# Designing a nanobody against a nuclear transport factor 2 family protein

The binder covers a surface of helices, a loop and a short strand, where a hydrophobic patch lies beside a charged one. The target is a nuclear transport factor 2 family protein, and the binder is a nanobody. All structures and binding outcomes here are computed rather than measured, so they may be mistaken.

Target sequence: MSESTTHELAARYIAVWGEADAEQRRAMIQGLWADNGTHVVHPPQELRDAAEALGFPSTTLVAVGYDELETRVARSYDEFVAEGKYIFRSRDNAVRLNDLVKFNWEMVSTADGEVVGGGLEILMLTPDDQIRTDYQFPGL

Starting nanobody: QLQLVESGGGLVQAGGSMRLSCAASGTISNSPVGWHRQAPGKQRELVAKINSDGTGYDDSVKGRFTISRDNTKNTVYLQMNSLKVEDTAVYYCAALVKDGDLYLYWGQGTQVTVSS

This is the structural model for those sequences.
């Protein structure tokens, strides 16, 4: 995969989280993730600390398959993007090593253009360059 | 968004009792809930918790405080007995709710003042 194609994958990935139309969002997810593909989130420290203190057995947040992936994306869209307060964007730093692609993303306030959040994304790909496992690290 | 509202705080004499309530705007029956407190100049600390495995208490309140829940009212209680001046703090409830994702909700707090 060329450097240009790797950057295009990161851009296509980010576009999913900004897509308002449910039918189009589903199609984009199916175009990116393999069947039974996953999205795995490493929660922020506050959440992990609370889970440990309160005795919650696991903090790892896993979505498996297209229905769960779409539910997670839709919820993120409704919380952050739908009212025009924030956008997500790629930091243009996508790099591929074998079947792994990593890049950083940002959450940007539309009011003043300030970066108010972000993270590291690691995509593990199938031989056909579909996402088998997506690891998300907010705050990195 | 789930809301948590604490009530039941106030002024109480040392050795007395008080019951705090944490009312949720939605279902928390399967959610771990903790009562925390923050005394002036101190960090917030967990004093009691309730989850699917049962209840737990900080050593400083064990035997004196009891956490319980009423799922029909979406309410968690903290019964505080044999109160000491050292129990003076703002008391907060927190709930860790799984609803597709994991969310941590805090109430606004209720003041408990124990007079000698």
């Amino acid at each position: 995969m060329s450097e240009s194609t790797t950057h295009e994958l990161a851009a296509r990935y980010i576009a999913v989280w900004g897509e308002a139309d449910a039918e189009q969002r589903r199609a984009m997810i199916q175009g990116l993730w393999a069947d039974n593909g996953t999205h795995v989130v490493h929660p922020p420290q506050e959440l992990r600390d609370a889970a440990e203190a309160l005795g919650f057995p696991s903090t790892t947040l896993v979505a498996v398959g297209y229905d769960e992936l779409e539910t997670r994306v839709a919820r993120s869209y409704d919380e952050f993007v739908a009212e025009g307060k924030y956008i997500f964007r790629s930091r243009d730093n996508a790099v591929r090593l074998n079947d792994l692609v990593k890049f950083n993303w940002e959450m940007v306030s539309t009011a003043d253009g300030e970066v108010v959040g972000g993270g590291l994304e690691i995509l593990m790909l199938t031989p056909d360059d579909q996402i088998r496992t997506d690891y998300q690290f907010p705050g990195l | 968004q789930l809301q948590l509202v604490e009530s039941g705080g106030g002024l109480v004499q040392a050795g007395g009792s008080m019951r705090l309530s944490c009312a949720a705007s939605g279902t928390i029956s399967n959610s771990p809930v903790g009562w925390h407190r923050q005394a002036p100049g101190k960090q917030r600390e967990l004093v009691a918790k309730i989850n699917s495995d049962g209840t737990g208490y900080d050593d400083s309140v064990k035997g004196r405080f009891t956490i319980s829940r009423d799922n029909t009212k979406n309410t968690v209680y903290l019964q505080m007995n044999s109160l000491k001046v050292e129990d003076t703090a703002v008391y907060y409830c927190a709930a860790l709710v799984k609803d597709g994702d994991l969310y941590l909700y805090w109430g606004q707090g209720t003041q408990v003042t124990v007079s000698s």

Numbering is sequential along each chain, not by an antibody scheme. Initially, binder P32, L46, L96, K98, L102 and L104 cover the patch around target A50, L54 and F56. Binder K49 and N51 hydrogen-bond to the target backbone, while binder D99 and D101 pair with target R75 and R72. Each candidate is made from, and compared with, the working design, meaning the best so far.

## Candidate 1

What does D99Y do in CDR3?

Prediction: The model finds binding about as likely as before. Tyrosine still rests against target R75 but gives up the salt bridge and backbone hydrogen bond, while binder L96 gains contact with target A50. The charge pair therefore seems dispensable. The working design keeps D99.

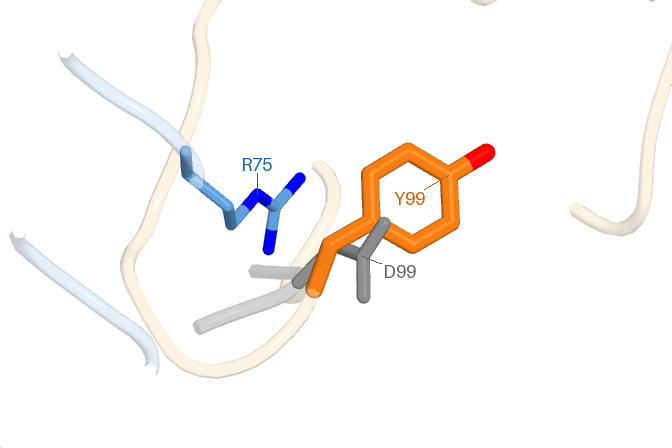
D99Y beside target R75, with the old side chain gray, the new one orange and target residues blue. In every panel, a dashed line is a polar contact in that particular model; the text counts only contacts that most of the models share.

## Candidate 2

How does V33D/L96D/K98N, spanning CDR1 and CDR3, fare?

Prediction: The predicted effect is strongly negative, and the mutations are dropped. Binder V33 grazed target L54, binder L96 lay against target A51 and F56, and binder K98 also met that phenylalanine. The candidate cannot be placed reliably. Burying carboxylates beside hydrophobic residues is probably costly, though no single mutation can be blamed.

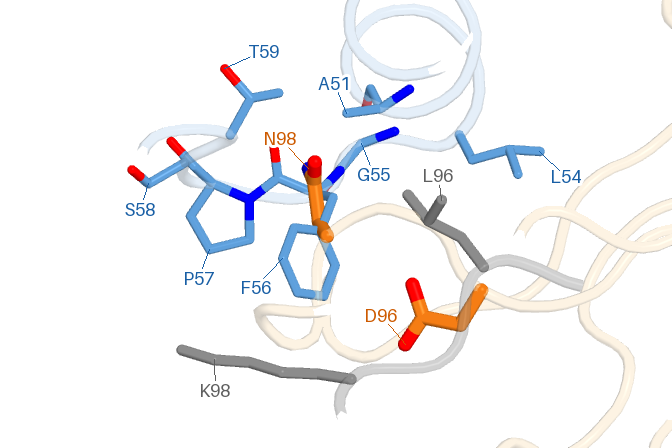
L96D and K98N overlaid on the working design's pose, near target A51, L54 and F56.

## Candidate 3

What follows from N51F/K98S/D101W in CDR2 and CDR3?

Prediction: This candidate is less likely to bind, by the model, and is set aside. Binder N51 bonded to the backbone of target L54, binder K98 touched target F56, and binder D101 met target L61 and R72. The new arrangement is uncertain, but phenylalanine cannot supply a side-chain hydrogen bond like asparagine's, nor tryptophan a salt bridge.

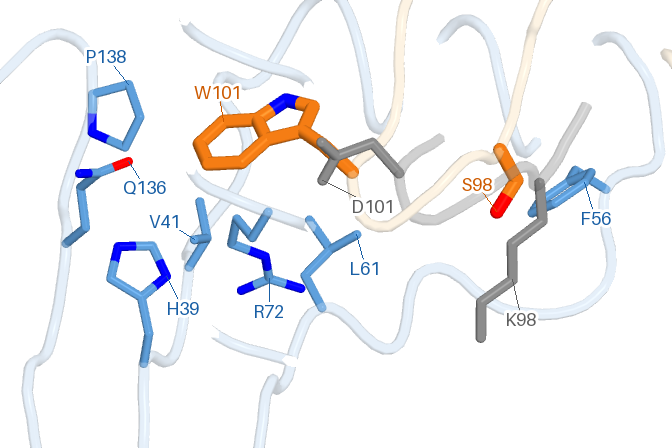
D101W and K98S with target residues including F56, L61 and R72.

## Candidate 4

How does the CDR1 mutation G34P affect binding?

Prediction: Binding becomes far less likely, by the model, so glycine stays. It only brushed target L54, and the proline version has no dependable pose. Lost contact explains little here; proline may instead distort the nanobody's own backbone.

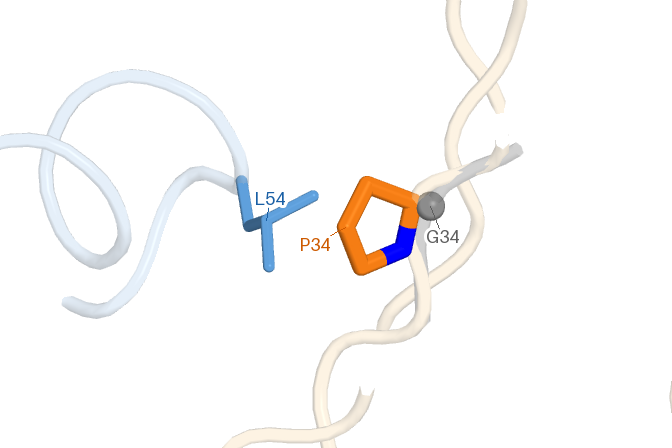
G34P overlaid on the working design's pose, beside target L54.

## Candidate 5

What happens with L96Y alone in CDR3?

Prediction: A large negative effect is predicted, and leucine is retained. It sat against target A51 and F56, whereas tyrosine yields no trustworthy complex. The space may be too tight for a larger ring with a polar hydroxyl.

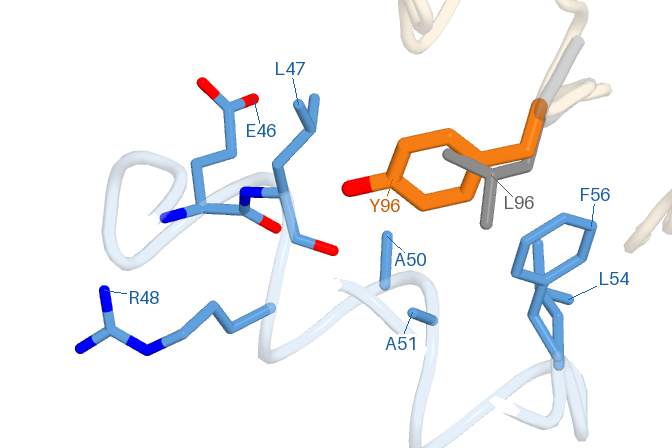
L96Y overlaid on the working design's pose, among target A50, A51, L54 and F56.

## Candidate 6

Where does N51T/D53G/G100N, in CDR2 and CDR3, leave the nanobody?

Prediction: It is much less likely to bind, by the model, and the set is discarded. Binder D53 had no stable contact, and binder G100 only skimmed target R72 and R75. Threonine may be too short to keep the bond from binder N51 to target L54, but without a reliable pose the cause stays open.

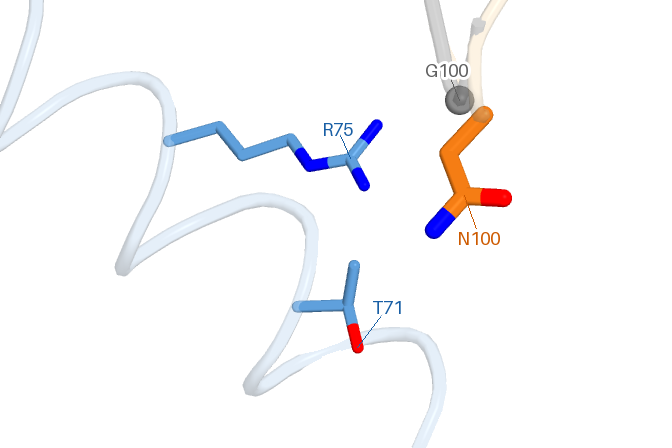
G100N with target T71 and R75.

## Candidate 7

What is the effect of P32L/L96M/Y103I in CDR1 and CDR3?

Prediction: The predicted effect is sharply negative, so nothing carries forward. Binder P32 and L96 both met target F56, with the proline also covering target L54, while binder Y103 made only glancing contacts. No convincing pose emerges. All the replacements are hydrophobic, which suggests that shape matters as well as greasiness.

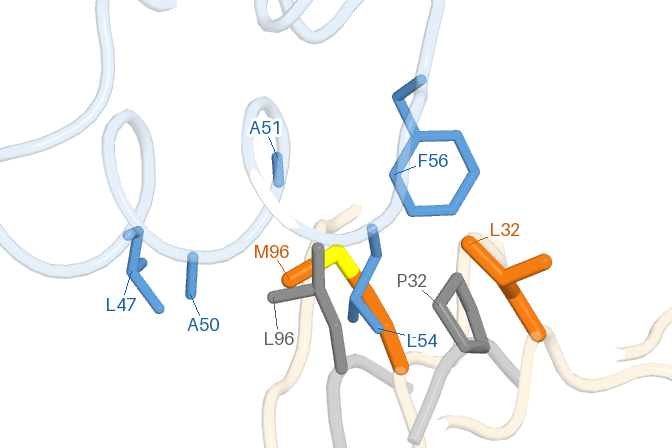
L96M and P32L near target A50, A51, L54 and F56.

## Candidate 8

How does G34S/N51I/L104W, with a mutation in each CDR, compare?

Prediction: By the model, it is far less likely to bind, and it is not kept. Binder G34 and N51 lay by target L54, and binder L104 rested on target E46 and A50. The new pose is unresolved. Isoleucine lacks asparagine's hydrogen-bonding amide, and serine or tryptophan could crowd the interface.

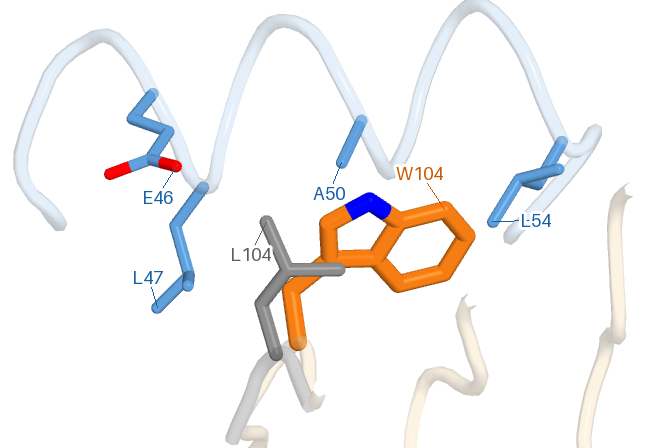
L104W overlaid on the working design's pose, with target E46, L47, A50 and L54.

## Candidate 9

What comes of V97T/G100N/Y103Q, all in CDR3?

Prediction: The predicted effect is negative, leaving the working design unchanged. Binder position 97 makes no lasting contact either way. Binder N100 adds a backbone hydrogen bond to target R72, while binder Q103 loses tyrosine's faint touch on target R75. These contacts do not explain the decline.

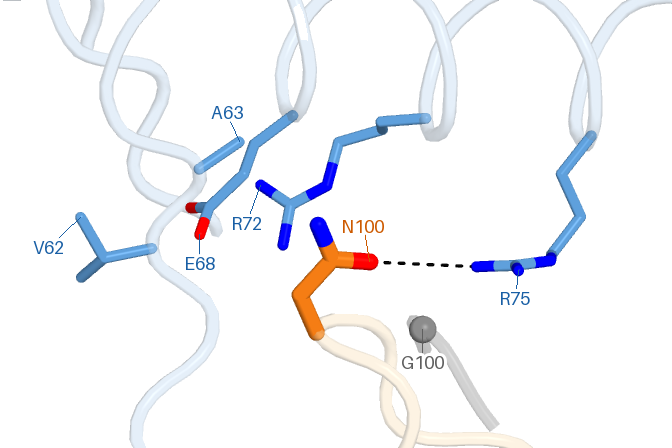
G100N among target V62, A63, E68, R72 and R75.

## Candidate 10

What does G100Y do by itself in CDR3?

Prediction: The predicted effect is roughly neutral, and glycine remains. Where glycine hardly reached the target, tyrosine lies against target E68, T71 and R72 and makes a backbone hydrogen bond to that arginine. Binder Y103 also settles against target E79. However, binder D99 loses its backbone bond to target R75, which may offset the gains.

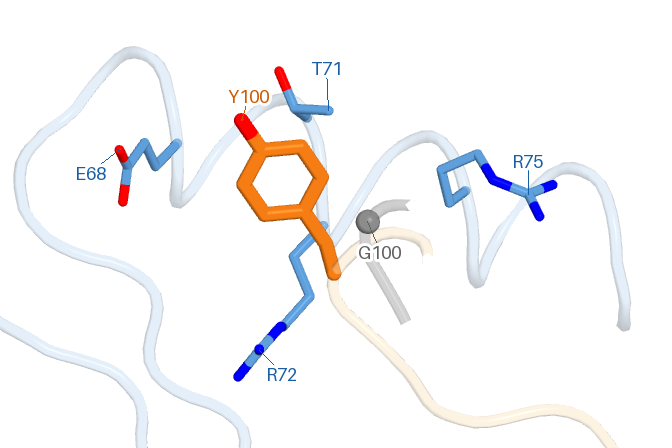
G100Y with target E68, T71, R72 and R75.

## Candidate 11

How does the charge reversal D99K fare in CDR3?

Prediction: It is about as likely to bind, by the model, and is not adopted. Lysine keeps the backbone hydrogen bond to target R75 but loses the packing and salt bridge. Together with D99Y, this suggests that the position does not need a negative charge.

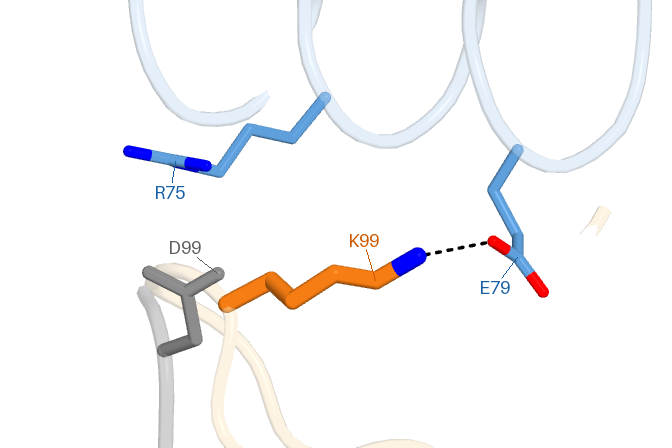
D99K near target R75 and E79.

## Candidate 12

What happens when L102V shortens a CDR3 side chain?

Prediction: The nanobody is more likely to bind, by the model, and this becomes the working design. Valine keeps leucine's contacts with target F56 and L61 but lets go of target L47 and T59. Binder L96 now also reaches target A50 and L54, and binder W106 hydrogen-bonds to target E46, although binder K98 leaves target F56. The smaller residue may let its neighbors settle closer.

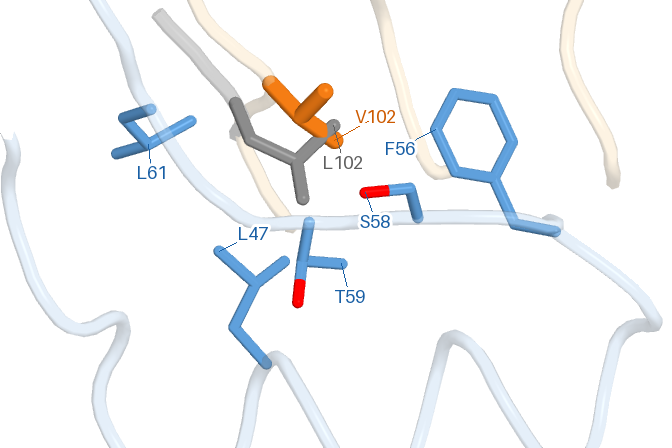
L102V with target L47, F56, T59 and L61.

## Candidate 13

With V102 in place, what does K98Y do in CDR3?

Prediction: Its predicted effect is strongly negative, so lysine stays. Binder K98 had no persistent target contact in this working design, and the tyrosine version cannot be positioned with confidence. The contacts offer no explanation, though the ring may not suit this version of the loop.

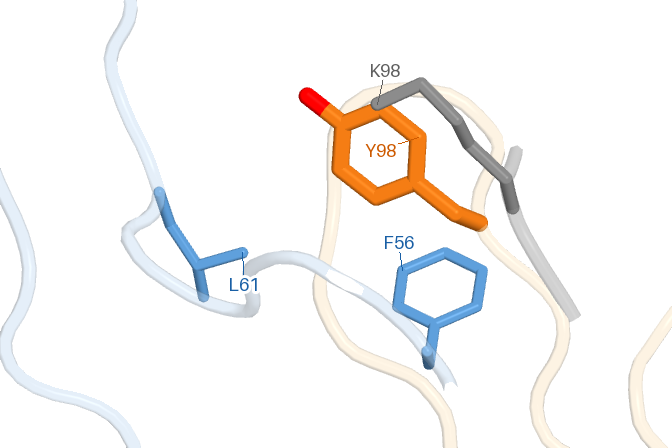
K98Y overlaid on the working design's pose, beside target F56 and L61.

## Candidate 14

What results from D53R/K98Y/G100L in CDR2 and CDR3?

Prediction: Binding is less likely, by the model, and the set is dropped. None of the replaced residues held a steady contact. Now binder R53 grazes target P57, binder Y98 meets target F56 and L61, and binder L100 covers target A63, E68, T71 and R72, with a backbone bond to that arginine. Binder V102 also reaches target L47. Losses may outweigh these gains: binder L46 and L96 part from target L54 and A50, respectively, and binder D99 loses its backbone bond to target R75.

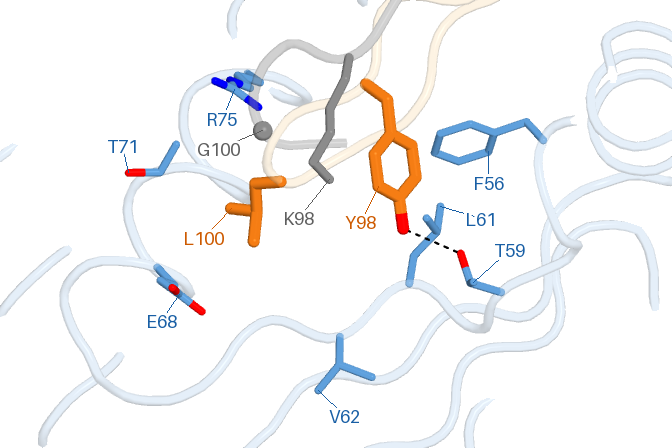
G100L and K98Y with target F56, L61, E68 and T71.

## Candidate 15

How does K98Y/G100L/V102L, all in CDR3, compare?

Prediction: The predicted effect is strongly positive, making this the working design. Binder positions 98 and 100 previously lacked steady contacts. Now Y98 lies against target F56 and L61, and L100 covers target A63, E68 and T71 while its backbone bonds to target R72. Binder L102 keeps valine's partners, target F56 and L61. Binder D101 gains a salt bridge to target R75, while binder W106 loses its bond to target E46.

The ring and the leucines plausibly bury more nonpolar surface together. Candidate 14 differs only in having R53 and V102, so one or both of those positions matter, but no mutation earns the credit alone.

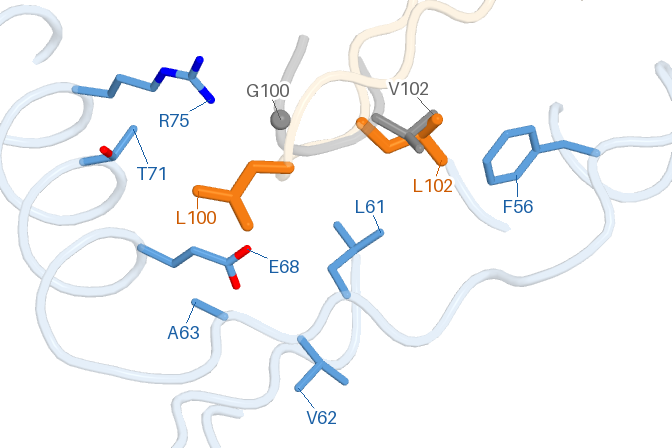
G100L and V102L with target F56, L61, A63, E68 and T71.

## What the target wants from a binder

Candidate 15 is the best overall and, by the model, far more likely to bind than the start, with a confidently predicted interface. Because position 102 returns to leucine, its net change is K98Y/G100L.

Final sequence: QLQLVESGGGLVQAGGSMRLSCAASGTISNSPVGWHRQAPGKQRELVAKINSDGTGYDDSVKGRFTISRDNTKNTVYLQMNSLKVEDTAVYYCAALVYDLDLYLYWGQGTQVTVSS

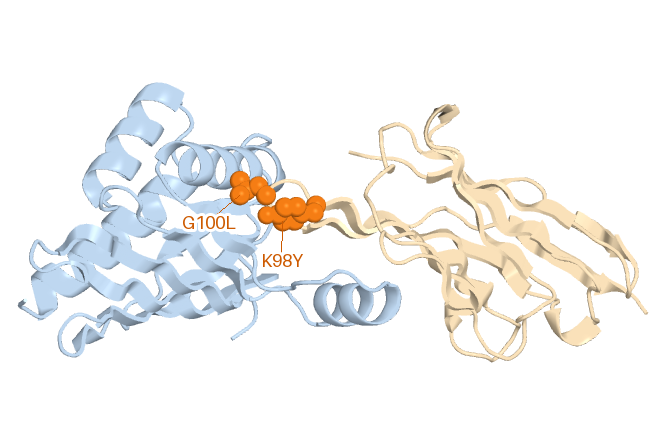
The whole final complex, with the target pale blue, the binder pale orange and the side chains changed by K98Y/G100L as orange spheres.

The predictions favor closely fitted hydrophobic side chains over target A50, L54, F56 and L61, supplied by binder P32, L46, L96, Y98, L102 and L104. Alongside them, binder K49 and N51 offer hydrogen bonds to the backbone of target A53 and L54.

Toward the charged helix, the favored arrangement has binder L100 against target A63, E68 and T71, and acidic binder D101 paired with target R72 and R75. Binder position 99 appears tolerant, accepting tyrosine or lysine in the starting design.

The predictions argue against proline at binder position 34 and tyrosine at 96. Every set replacing binder N51 or L96 also fares worse, although accompanying mutations cloud the cause. Tyrosine at binder position 98 depends on context: it is strongly disfavored when added alone beside V102, and favored only in the design that also carries D53, L100 and L102.